User: What surface of the target, a bacterial ParB/Sulfiredoxin domain-containing protein, does this minibinder cover?

Target: MAKKTEIKWLSEPEAHNYPAALSYLNLIYDEQTAIGYVDNLKQAKISEFKAKDIFRASNLSLLGISNTQINKNQQKIQSGDKLSPILLVRDPVNGKVIVADGYHRLCAIYTYDEDAVIPCKIV

Starting binder: DEEFLRAMLENFRRQQDRIRDEMAAILERGSASAADRAWLDFDFERLRQLGRNLFESFREYMRQQQ

Modelled complex:
Amino acid sequence: MAKKTEIKWLSEPEAHNYPAALSYLNLIYDEQTAIGYVDNLKQAKISEFKAKDIFRASNLSLLGISNTQINKNQQKIQSGDKLSPILLVRDPVNGKVIVADGYHRLCAIYTYDEDAVIPCKIV
Amino acid sequence: DEEFLRAMLENFRRQQDRIRDEMAAILERGSASAADRAWLDFDFERLRQLGRNLFESFREYMRQQQ
Repeated sequence: MAKKTEIKWLSEPEAHNYPAALSYLNLIYDEQTAIGYVDNLKQAKISEFKAKDIFRASNLSLLGISNTQINKNQQKIQSGDKLSPILLVRDPVNGKVIVADGYHRLCAIYTYDEDAVIPCKIV
Repeated sequence: DEEFLRAMLENFRRQQDRIRDEMAAILERGSASAADRAWLDFDFERLRQLGRNLFESFREYMRQQQ
């Protein structure tokens, strides 16, 4: 089998990923709590998790590739363009992880290779 | 791109093999726990959608070959 294309990653999340995470977290938590999580994510170091493990812990559905954002991320994988690390928030009360930012990236990566190692920030 | 489709096909095969191994293990034990059922349901759902994603990617590839 020919060698599979390696997924390329930025060393840090793009700046716009944090406001996106805040908007999502503010639906789950009050504004002050959501701001606190985002501040902690900005300070967090990169950790690595497999795509399949993040999916299992988040209990999220795998979206279809006709979704524009998933298709765009698949094109980035094919072209070797760098993807932003994924932002995660632990939810120990419910025994889950929240994907605060990066759900479409996760879908694209999982479709490509469930064993792909994903750089993440997690709090 | 043909290389990308081949990677997706291999990903599908590996997930299918893993699920088959899980089922075989359950059969060998002769029982399924609640955890076994939950994990299998999770894996089946993901495999189904992955299959649809592979099929849609293949259809798009064929359309572009014209």

Reply: It covers a patch of helices and loops. Binder helix 1 lies along target residues Tyr110 to Asp115 and reaches Ile77, while helix 2 covers target Phe55, Arg56 and the loop from Leu60 to Ile65. All structures and outcomes here are computed rather than measured.

User: Is the binder predicted to be worse with alanine in place of its Arg14 and lysine in place of its Phe42?

Reply: Yes, it is predicted to bind worse. In the parent, the best design so far, Arg14 forms salt bridges with target Asp113 and Asp115, and Phe42 rests against target Phe55 and Arg56. The candidate has no reliable placement, but lost bridges and a positive charge beside that arginine could both hurt.

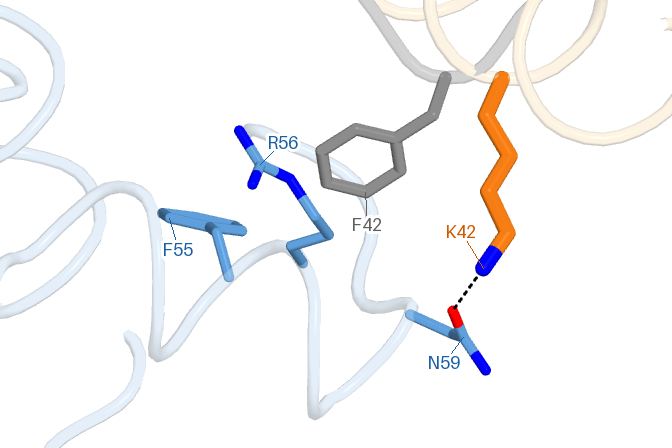
Lysine in place of Phe42, with the old side chain gray, the new one orange, and target Phe55, Arg56 and Asn59 blue. Only one of the repeated predictions is pictured each time, with dashes for its possible hydrogen bonds; the discussion ignores those that don't recur across predictions.

User: Does glutamine in place of Arg46 push predicted affinity up or down?

Reply: Up, and this candidate becomes the parent. Arginine lies against target Phe55 and Tyr110 and hydrogen-bonds to the backbone of target Leu60. Glutamine gives up Phe55 but adds a bond to the backbone of target Leu62. Its neutral amide both donates and accepts hydrogen bonds, which probably suits this loop.

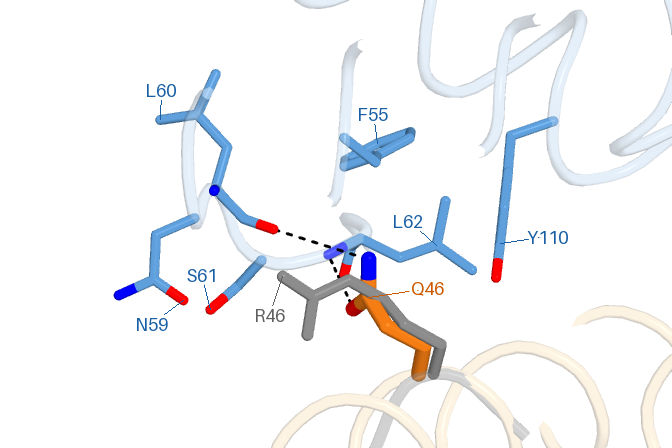
Glutamine in place of Arg46, with target Phe55, Leu60, Leu62 and Tyr110.

User: Suppose glycine in place of Phe4 and glutamine in place of Asn53 are present. Is the binder poorer?

Reply: Yes, far poorer in the prediction. Phe4 nestles among target Ile77, Gln78 and Tyr112, while Asn53 bonds to target Thr111 and the backbone of Leu63 and Ile65. No dependable pose emerges. Glycine removes the ring and may loosen the helix, and the longer glutamine may misplace its amide.

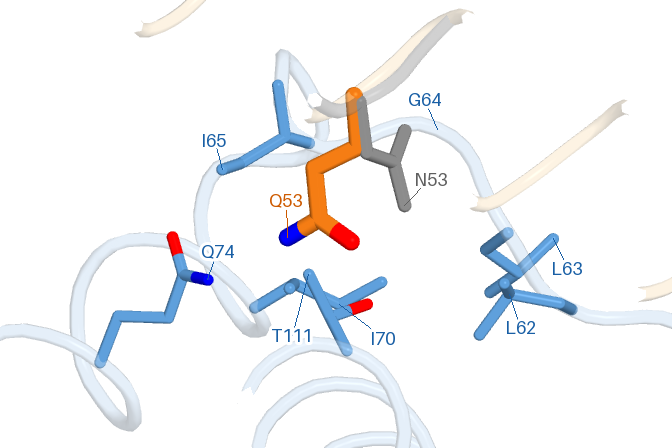
Glutamine in place of Asn53, laid onto the parent's pose, with target Leu63, Ile65 and Thr111.

User: Any binding penalty from phenylalanine in place of Gln15 and glutamate in place of Phe42?

Reply: Yes, a large predicted penalty. Gln15 hydrogen-bonds to target Tyr110 and Glu114, which a phenyl ring cannot do, and glutamate removes the ring lying on target Phe55. Either could matter, though the new contacts are uncertain.

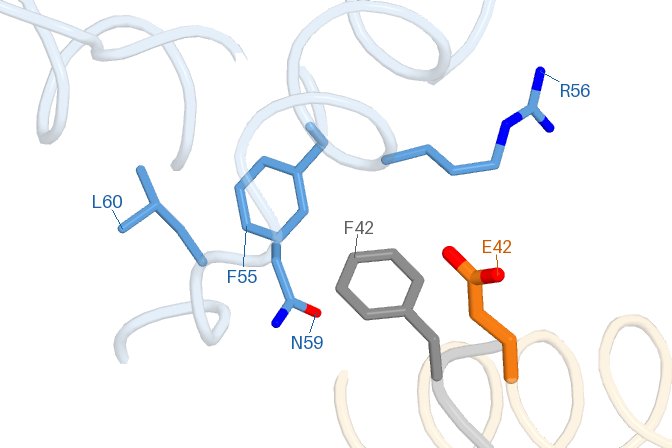
Glutamate in place of Phe42, with target Phe55, Arg56 and Asn59.

User: Is the binder worse than the parent with lysine in place of Asn11?

Reply: Yes, it is predicted to bind far worse. Asn11 hydrogen-bonds to the backbone of target Tyr110, Thr111 and Glu114. The candidate cannot be placed confidently, but a long, charged side chain that only donates hydrogen bonds is unlikely to reproduce that network.

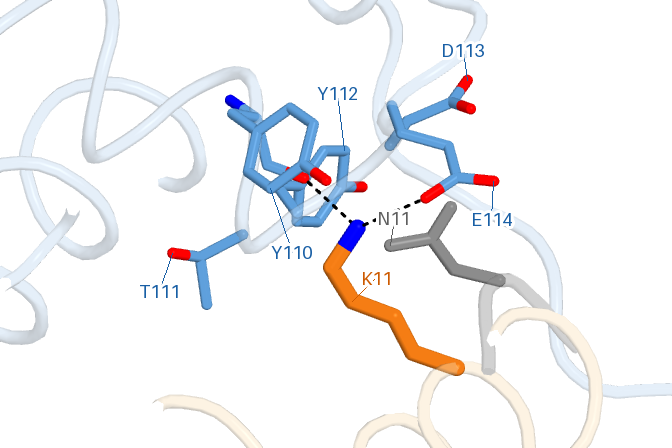
Lysine in place of Asn11, with target Tyr110 through Glu114.

User: Does expected affinity go up or down with histidine in place of Gln15 and tyrosine in place of Leu50?

Reply: Down. Histidine may disturb the bonds to target Tyr110 and Glu114, and tyrosine may be too bulky where leucine meets target Leu62 and Thr111. Without a trustworthy pose, both remain guesses.

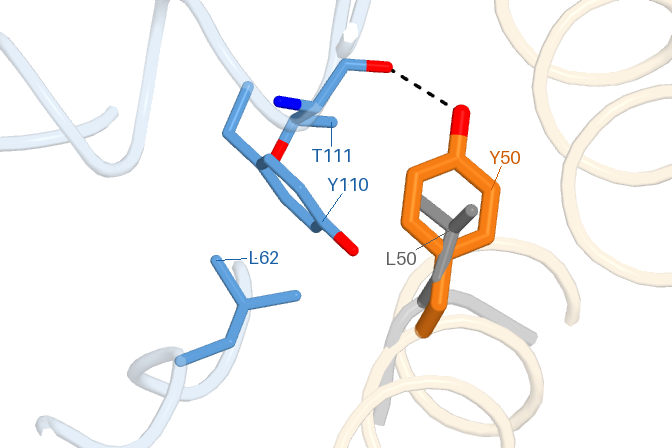
Tyrosine in place of Leu50, with target Leu62, Tyr110 and Thr111.

User: Suppose the binder has glycine in place of Asp17 and histidine in place of Phe42. Does it become a poorer one?

Reply: No, a better one by prediction, and both mutations carry forward. Position 17 has no steady target contact before or after. Histidine keeps a ring against target Phe55 and Arg56 but no longer reaches Asn59. These contacts do not explain the gain.

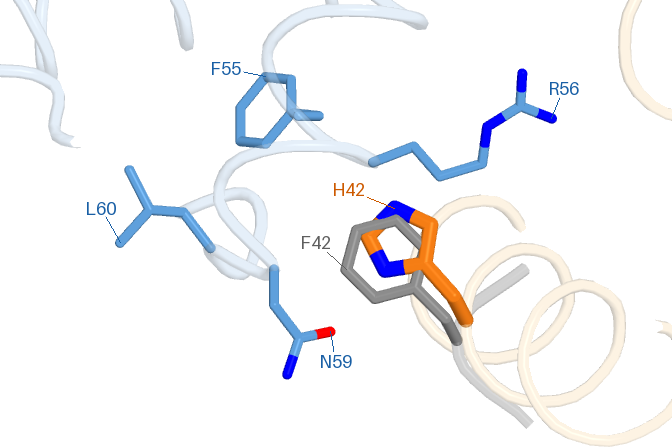
Histidine in place of Phe42, with target Phe55, Arg56 and Asn59.

User: Any penalty from asparagine in place of both Trp39 and Gln46?

Reply: Yes, a computed penalty. Position 39 still touches target Arg56, and position 46 still meets target Tyr110 and bonds to the Leu62 backbone. The smaller side chains may fit less snugly, but the contacts show no clear cause.

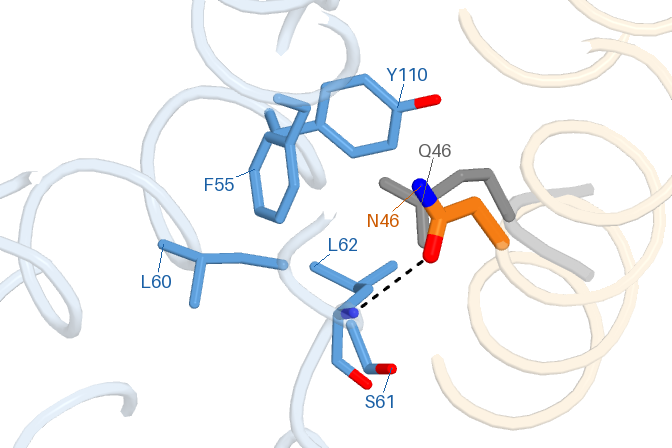
Asparagine in place of Gln46, with target Leu62 and Tyr110.

User: Is binding worse with methionine in place of Gln15 and tryptophan in place of Glu56?

Reply: Yes, modelled binding is worse. Methionine touches target Tyr110 and Glu114 without glutamine's hydrogen bonds, while tryptophan leans on target Ile65 as glutamate does. The lost bonds are a plausible cause, though neither mutation is isolated.

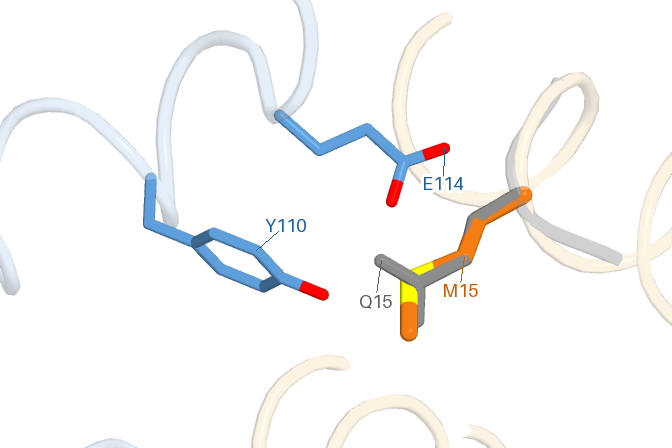
Methionine in place of Gln15, with target Tyr110 and Glu114.

User: Which way does alanine in place of Arg13 move predicted affinity?

Reply: Down. Neither side chain makes lasting contact with the target from this spot on helix 1, so the interface offers no explanation.

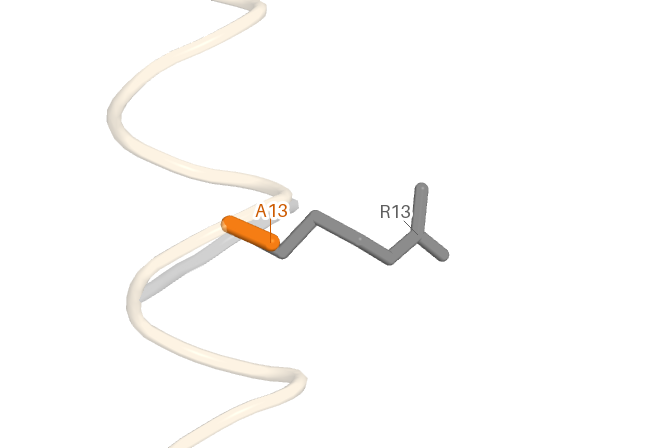
Alanine in place of Arg13, with no target residue close enough to draw.

User: Suppose there is lysine in place of Met8 and serine in place of Gln15. Is the binder poorer?

Reply: Yes, it is expected to be far poorer. Lysine brings a charge to methionine's spot against target Thr111, and serine only grazes target Glu114, losing glutamine's bonds. Farther off, binder Asn53 loses its bonds to the target's loop backbone, suggesting that the disturbance spreads.

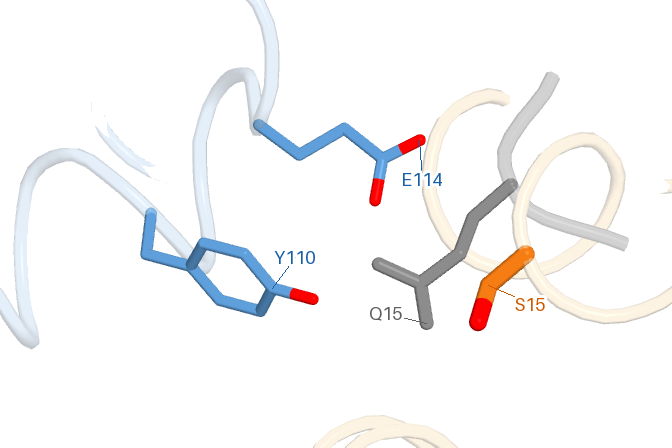
Serine in place of Gln15, with target Tyr110 and Glu114.

User: Any penalty from alanine in place of Gly17 and phenylalanine in place of His42?

Reply: Yes, a predicted penalty. Position 17 still has no steady contact, and phenylalanine regains target Asn59 alongside Phe55 and Arg56. Touching more residues is evidently not enough. The glycine and histidine pair is again preferred, with their separate contributions unknown.

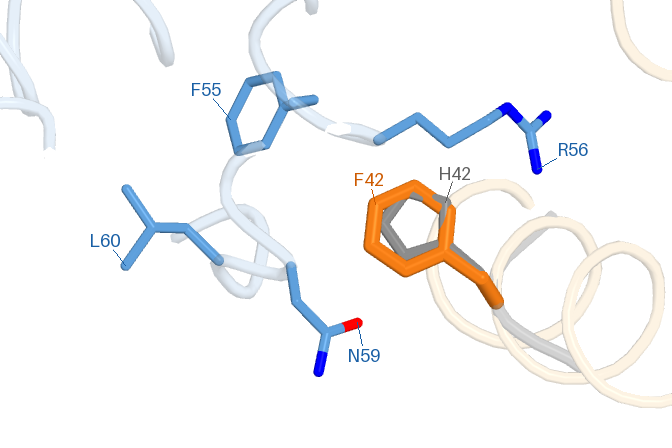
Phenylalanine in place of His42, with target Phe55, Arg56 and Asn59.

User: Is the binder worse with serine in place of Gln15 and leucine in place of Met62?

Reply: No, it is predicted to bind better and becomes the parent. Serine drops the bond to target Tyr110 but keeps one to Glu114, and binder Leu50 now reaches that tyrosine. Binder position 62 has no steady contact either way. The credit cannot be divided, but serine is tolerated here, which points to lysine at position 8 in the earlier large loss.

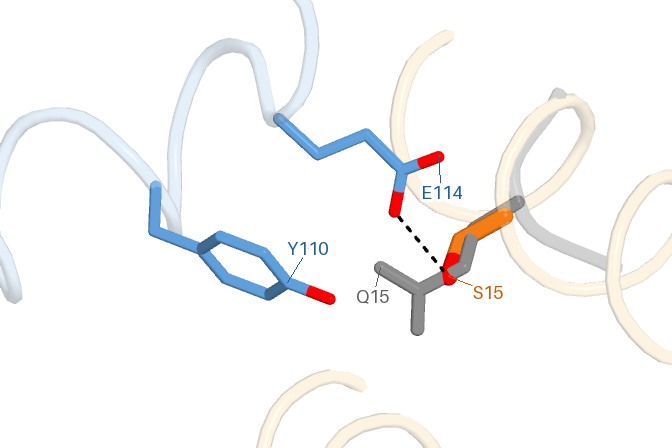
Serine in place of Gln15, beside target Tyr110 and Glu114.

User: Does aspartate in place of Trp39 send computed affinity up or down?

Reply: Neither direction, it seems, so the parent stays. Tryptophan lies against target Arg56, whereas aspartate forms a salt bridge with it. One interaction apparently makes up for the other.

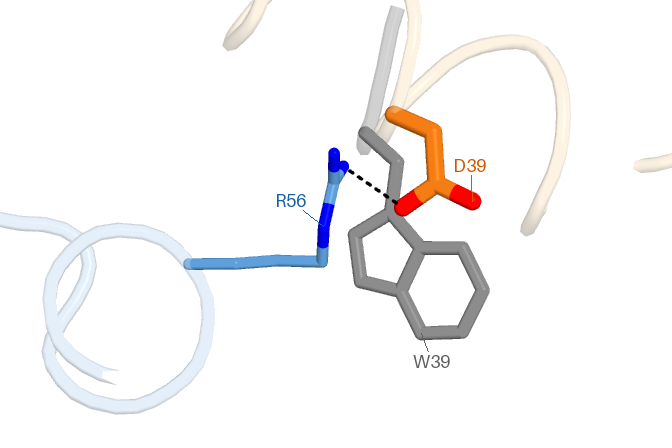
Aspartate in place of Trp39, with target Arg56.

User: Suppose tyrosine is in place of both Phe4 and Glu45. Is that a poorer binder?

Reply: Yes, a far poorer one as modelled. Tyr4 stays against target Gln78 and Tyr112 but trades Ile77 for Gln74. Tyr45 gains a contact with target Ser61, while helix 2 loses packing against target Leu63 and Ile65. The added hydroxyl may suit position 4 badly, though either mutation could be responsible.

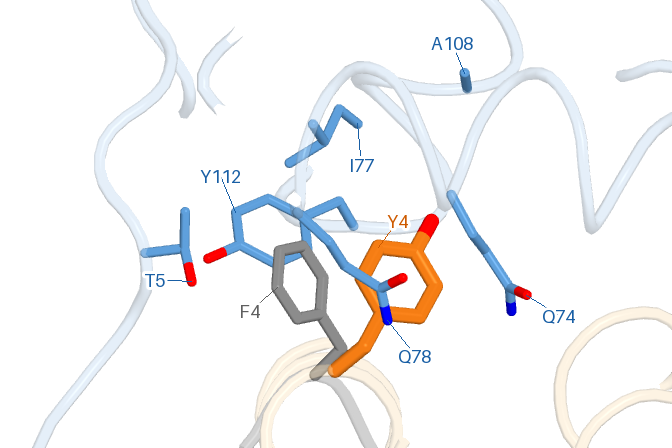
Tyrosine in place of Phe4, with target Gln74, Ile77, Gln78 and Tyr112.

User: Any penalty from asparagine in place of Trp39 and methionine in place of Asn53?

Reply: None; it's a predicted bonus, and this is the new parent. Asn39 adds a hydrogen bond to target Arg56. Met53 gives up asparagine's bonds but spreads across target Leu62, Ile65, Asn67, Ile70 and Thr111, with its backbone bonding to Asn67. Binder Arg52 and Ser57 also gain bonds, to target Ile65 and Asn67 respectively. A flexible, nonpolar chain plausibly suits this largely hydrophobic patch, although the gain belongs to the pair.

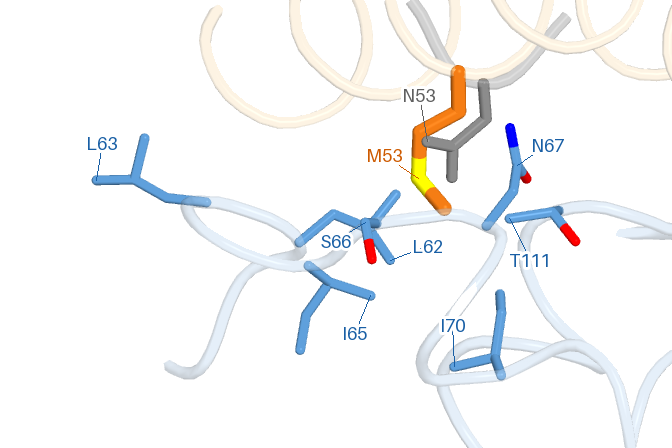
Methionine in place of Asn53, with target Leu62, Ile65, Asn67, Ile70 and Thr111.

User: Is binding worse with asparagine in place of both Gln46 and Met53?

Reply: Yes, predicted binding is worse. Asn46 keeps the bond to target Leu62 but loses Ser61 and Tyr110. Asn53 recovers its old hydrogen bonds while letting go of target Asn67 and Ile70. Shorter reach may cost something at either position.

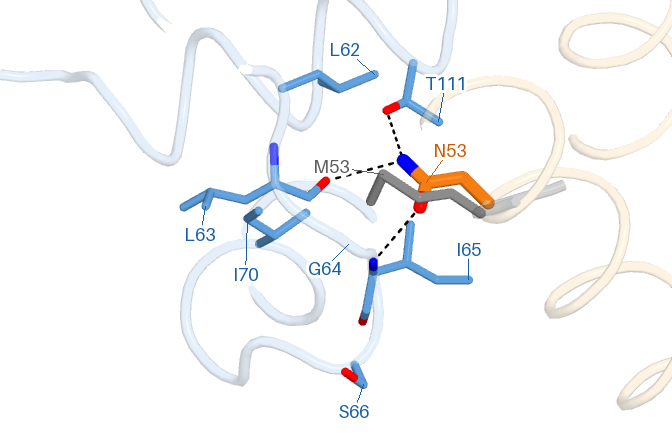
Asparagine in place of Met53, with target Leu63, Ile65, Ile70 and Thr111.

User: Do threonine in place of Ala7 and tyrosine in place of Leu50 push expected affinity up or down?

Reply: Far down. Threonine keeps alanine's contact with target Tyr112 but loses Lys4. Tyrosine retains target Tyr110 and Thr111, adding Leu62 and a bond to the Thr111 backbone. Yet binder Glu3, Phe4 and Met8 all lose contacts, so extra bulk at either site may nudge helix 1 out of place.

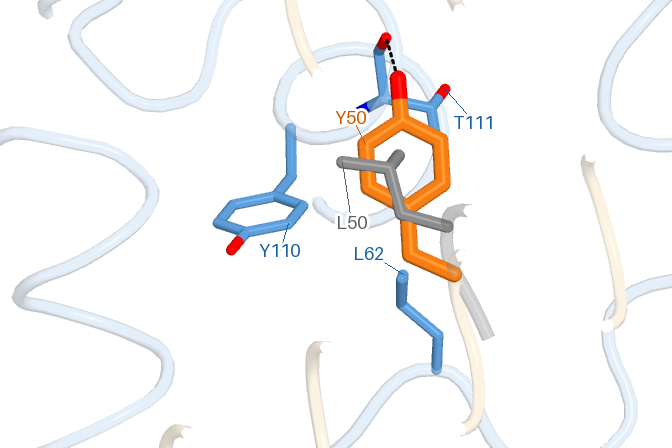
Tyrosine in place of Leu50, beside target Leu62, Tyr110 and Thr111.

User: Suppose serine is in place of both Glu45 and Met53. Does the binder become poorer?

Reply: Yes, poorer by prediction. Position 45 only brushes the target with either side chain. Ser53 keeps just target Ile65 from methionine's broad patch, making lost packing the likelier cause.

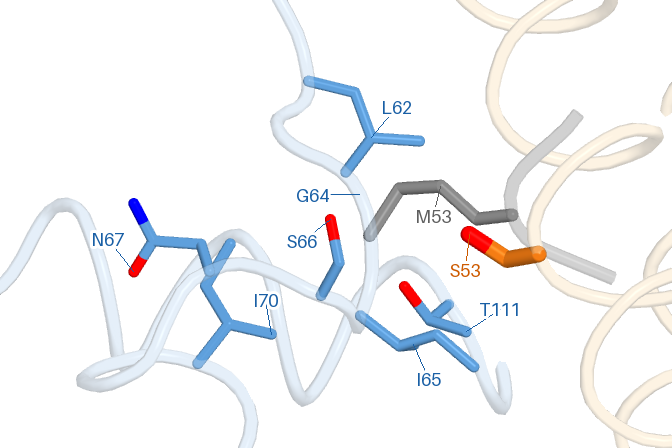
Serine in place of Met53, with target Leu62, Ile65, Asn67 and Ile70.

User: Which design comes out best?

Reply: The candidate that introduces Asn39 and Met53, which also inherits Ser15, Gly17, His42, Gln46 and Leu62. It is predicted to bind far better than the starting binder, and its interface is confidently modelled.

Its sequence: DEEFLRAMLENFRRSQGRIRDEMAAILERGSASAADRANLDHDFEQLRQLGRMLFESFREYLRQQQ

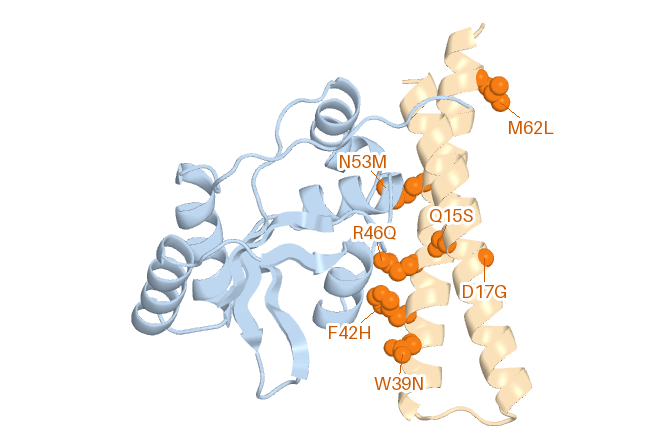
The whole final complex, with the target pale blue, the binder pale orange, and side chains that differ from the start as orange spheres.

User: What does this target want from a binder?

Reply: On helix 1, the predictions favor a short amide at position 11, bonded to the target backbone around Tyr110 to Glu114. Paired mutations also suggest keeping phenylalanine at 4 against target Ile77 and Tyr112, small alanine at 7, nonpolar methionine at 8, arginine at 14 beside the target's aspartates, and serine or glutamine at 15 to bond with target Glu114.

On helix 2, they favor glutamine at 46 for the target's loop backbone. With less certain individual credit, they favor histidine at 42 against target Phe55, leucine at 50, and methionine at 53 across target Leu62, Ile65 and Ile70. Position 39 accepts several ways of engaging target Arg56.

The predictions argue against lysine at 11 and alanine at 13, even though the latter position makes no steady contact. On the weaker evidence of pairs, they also disfavor glycine or tyrosine at 4, lysine at 8, lysine or glutamate at 42, large nonpolar residues at 15, asparagine at 46 and tyrosine at 50.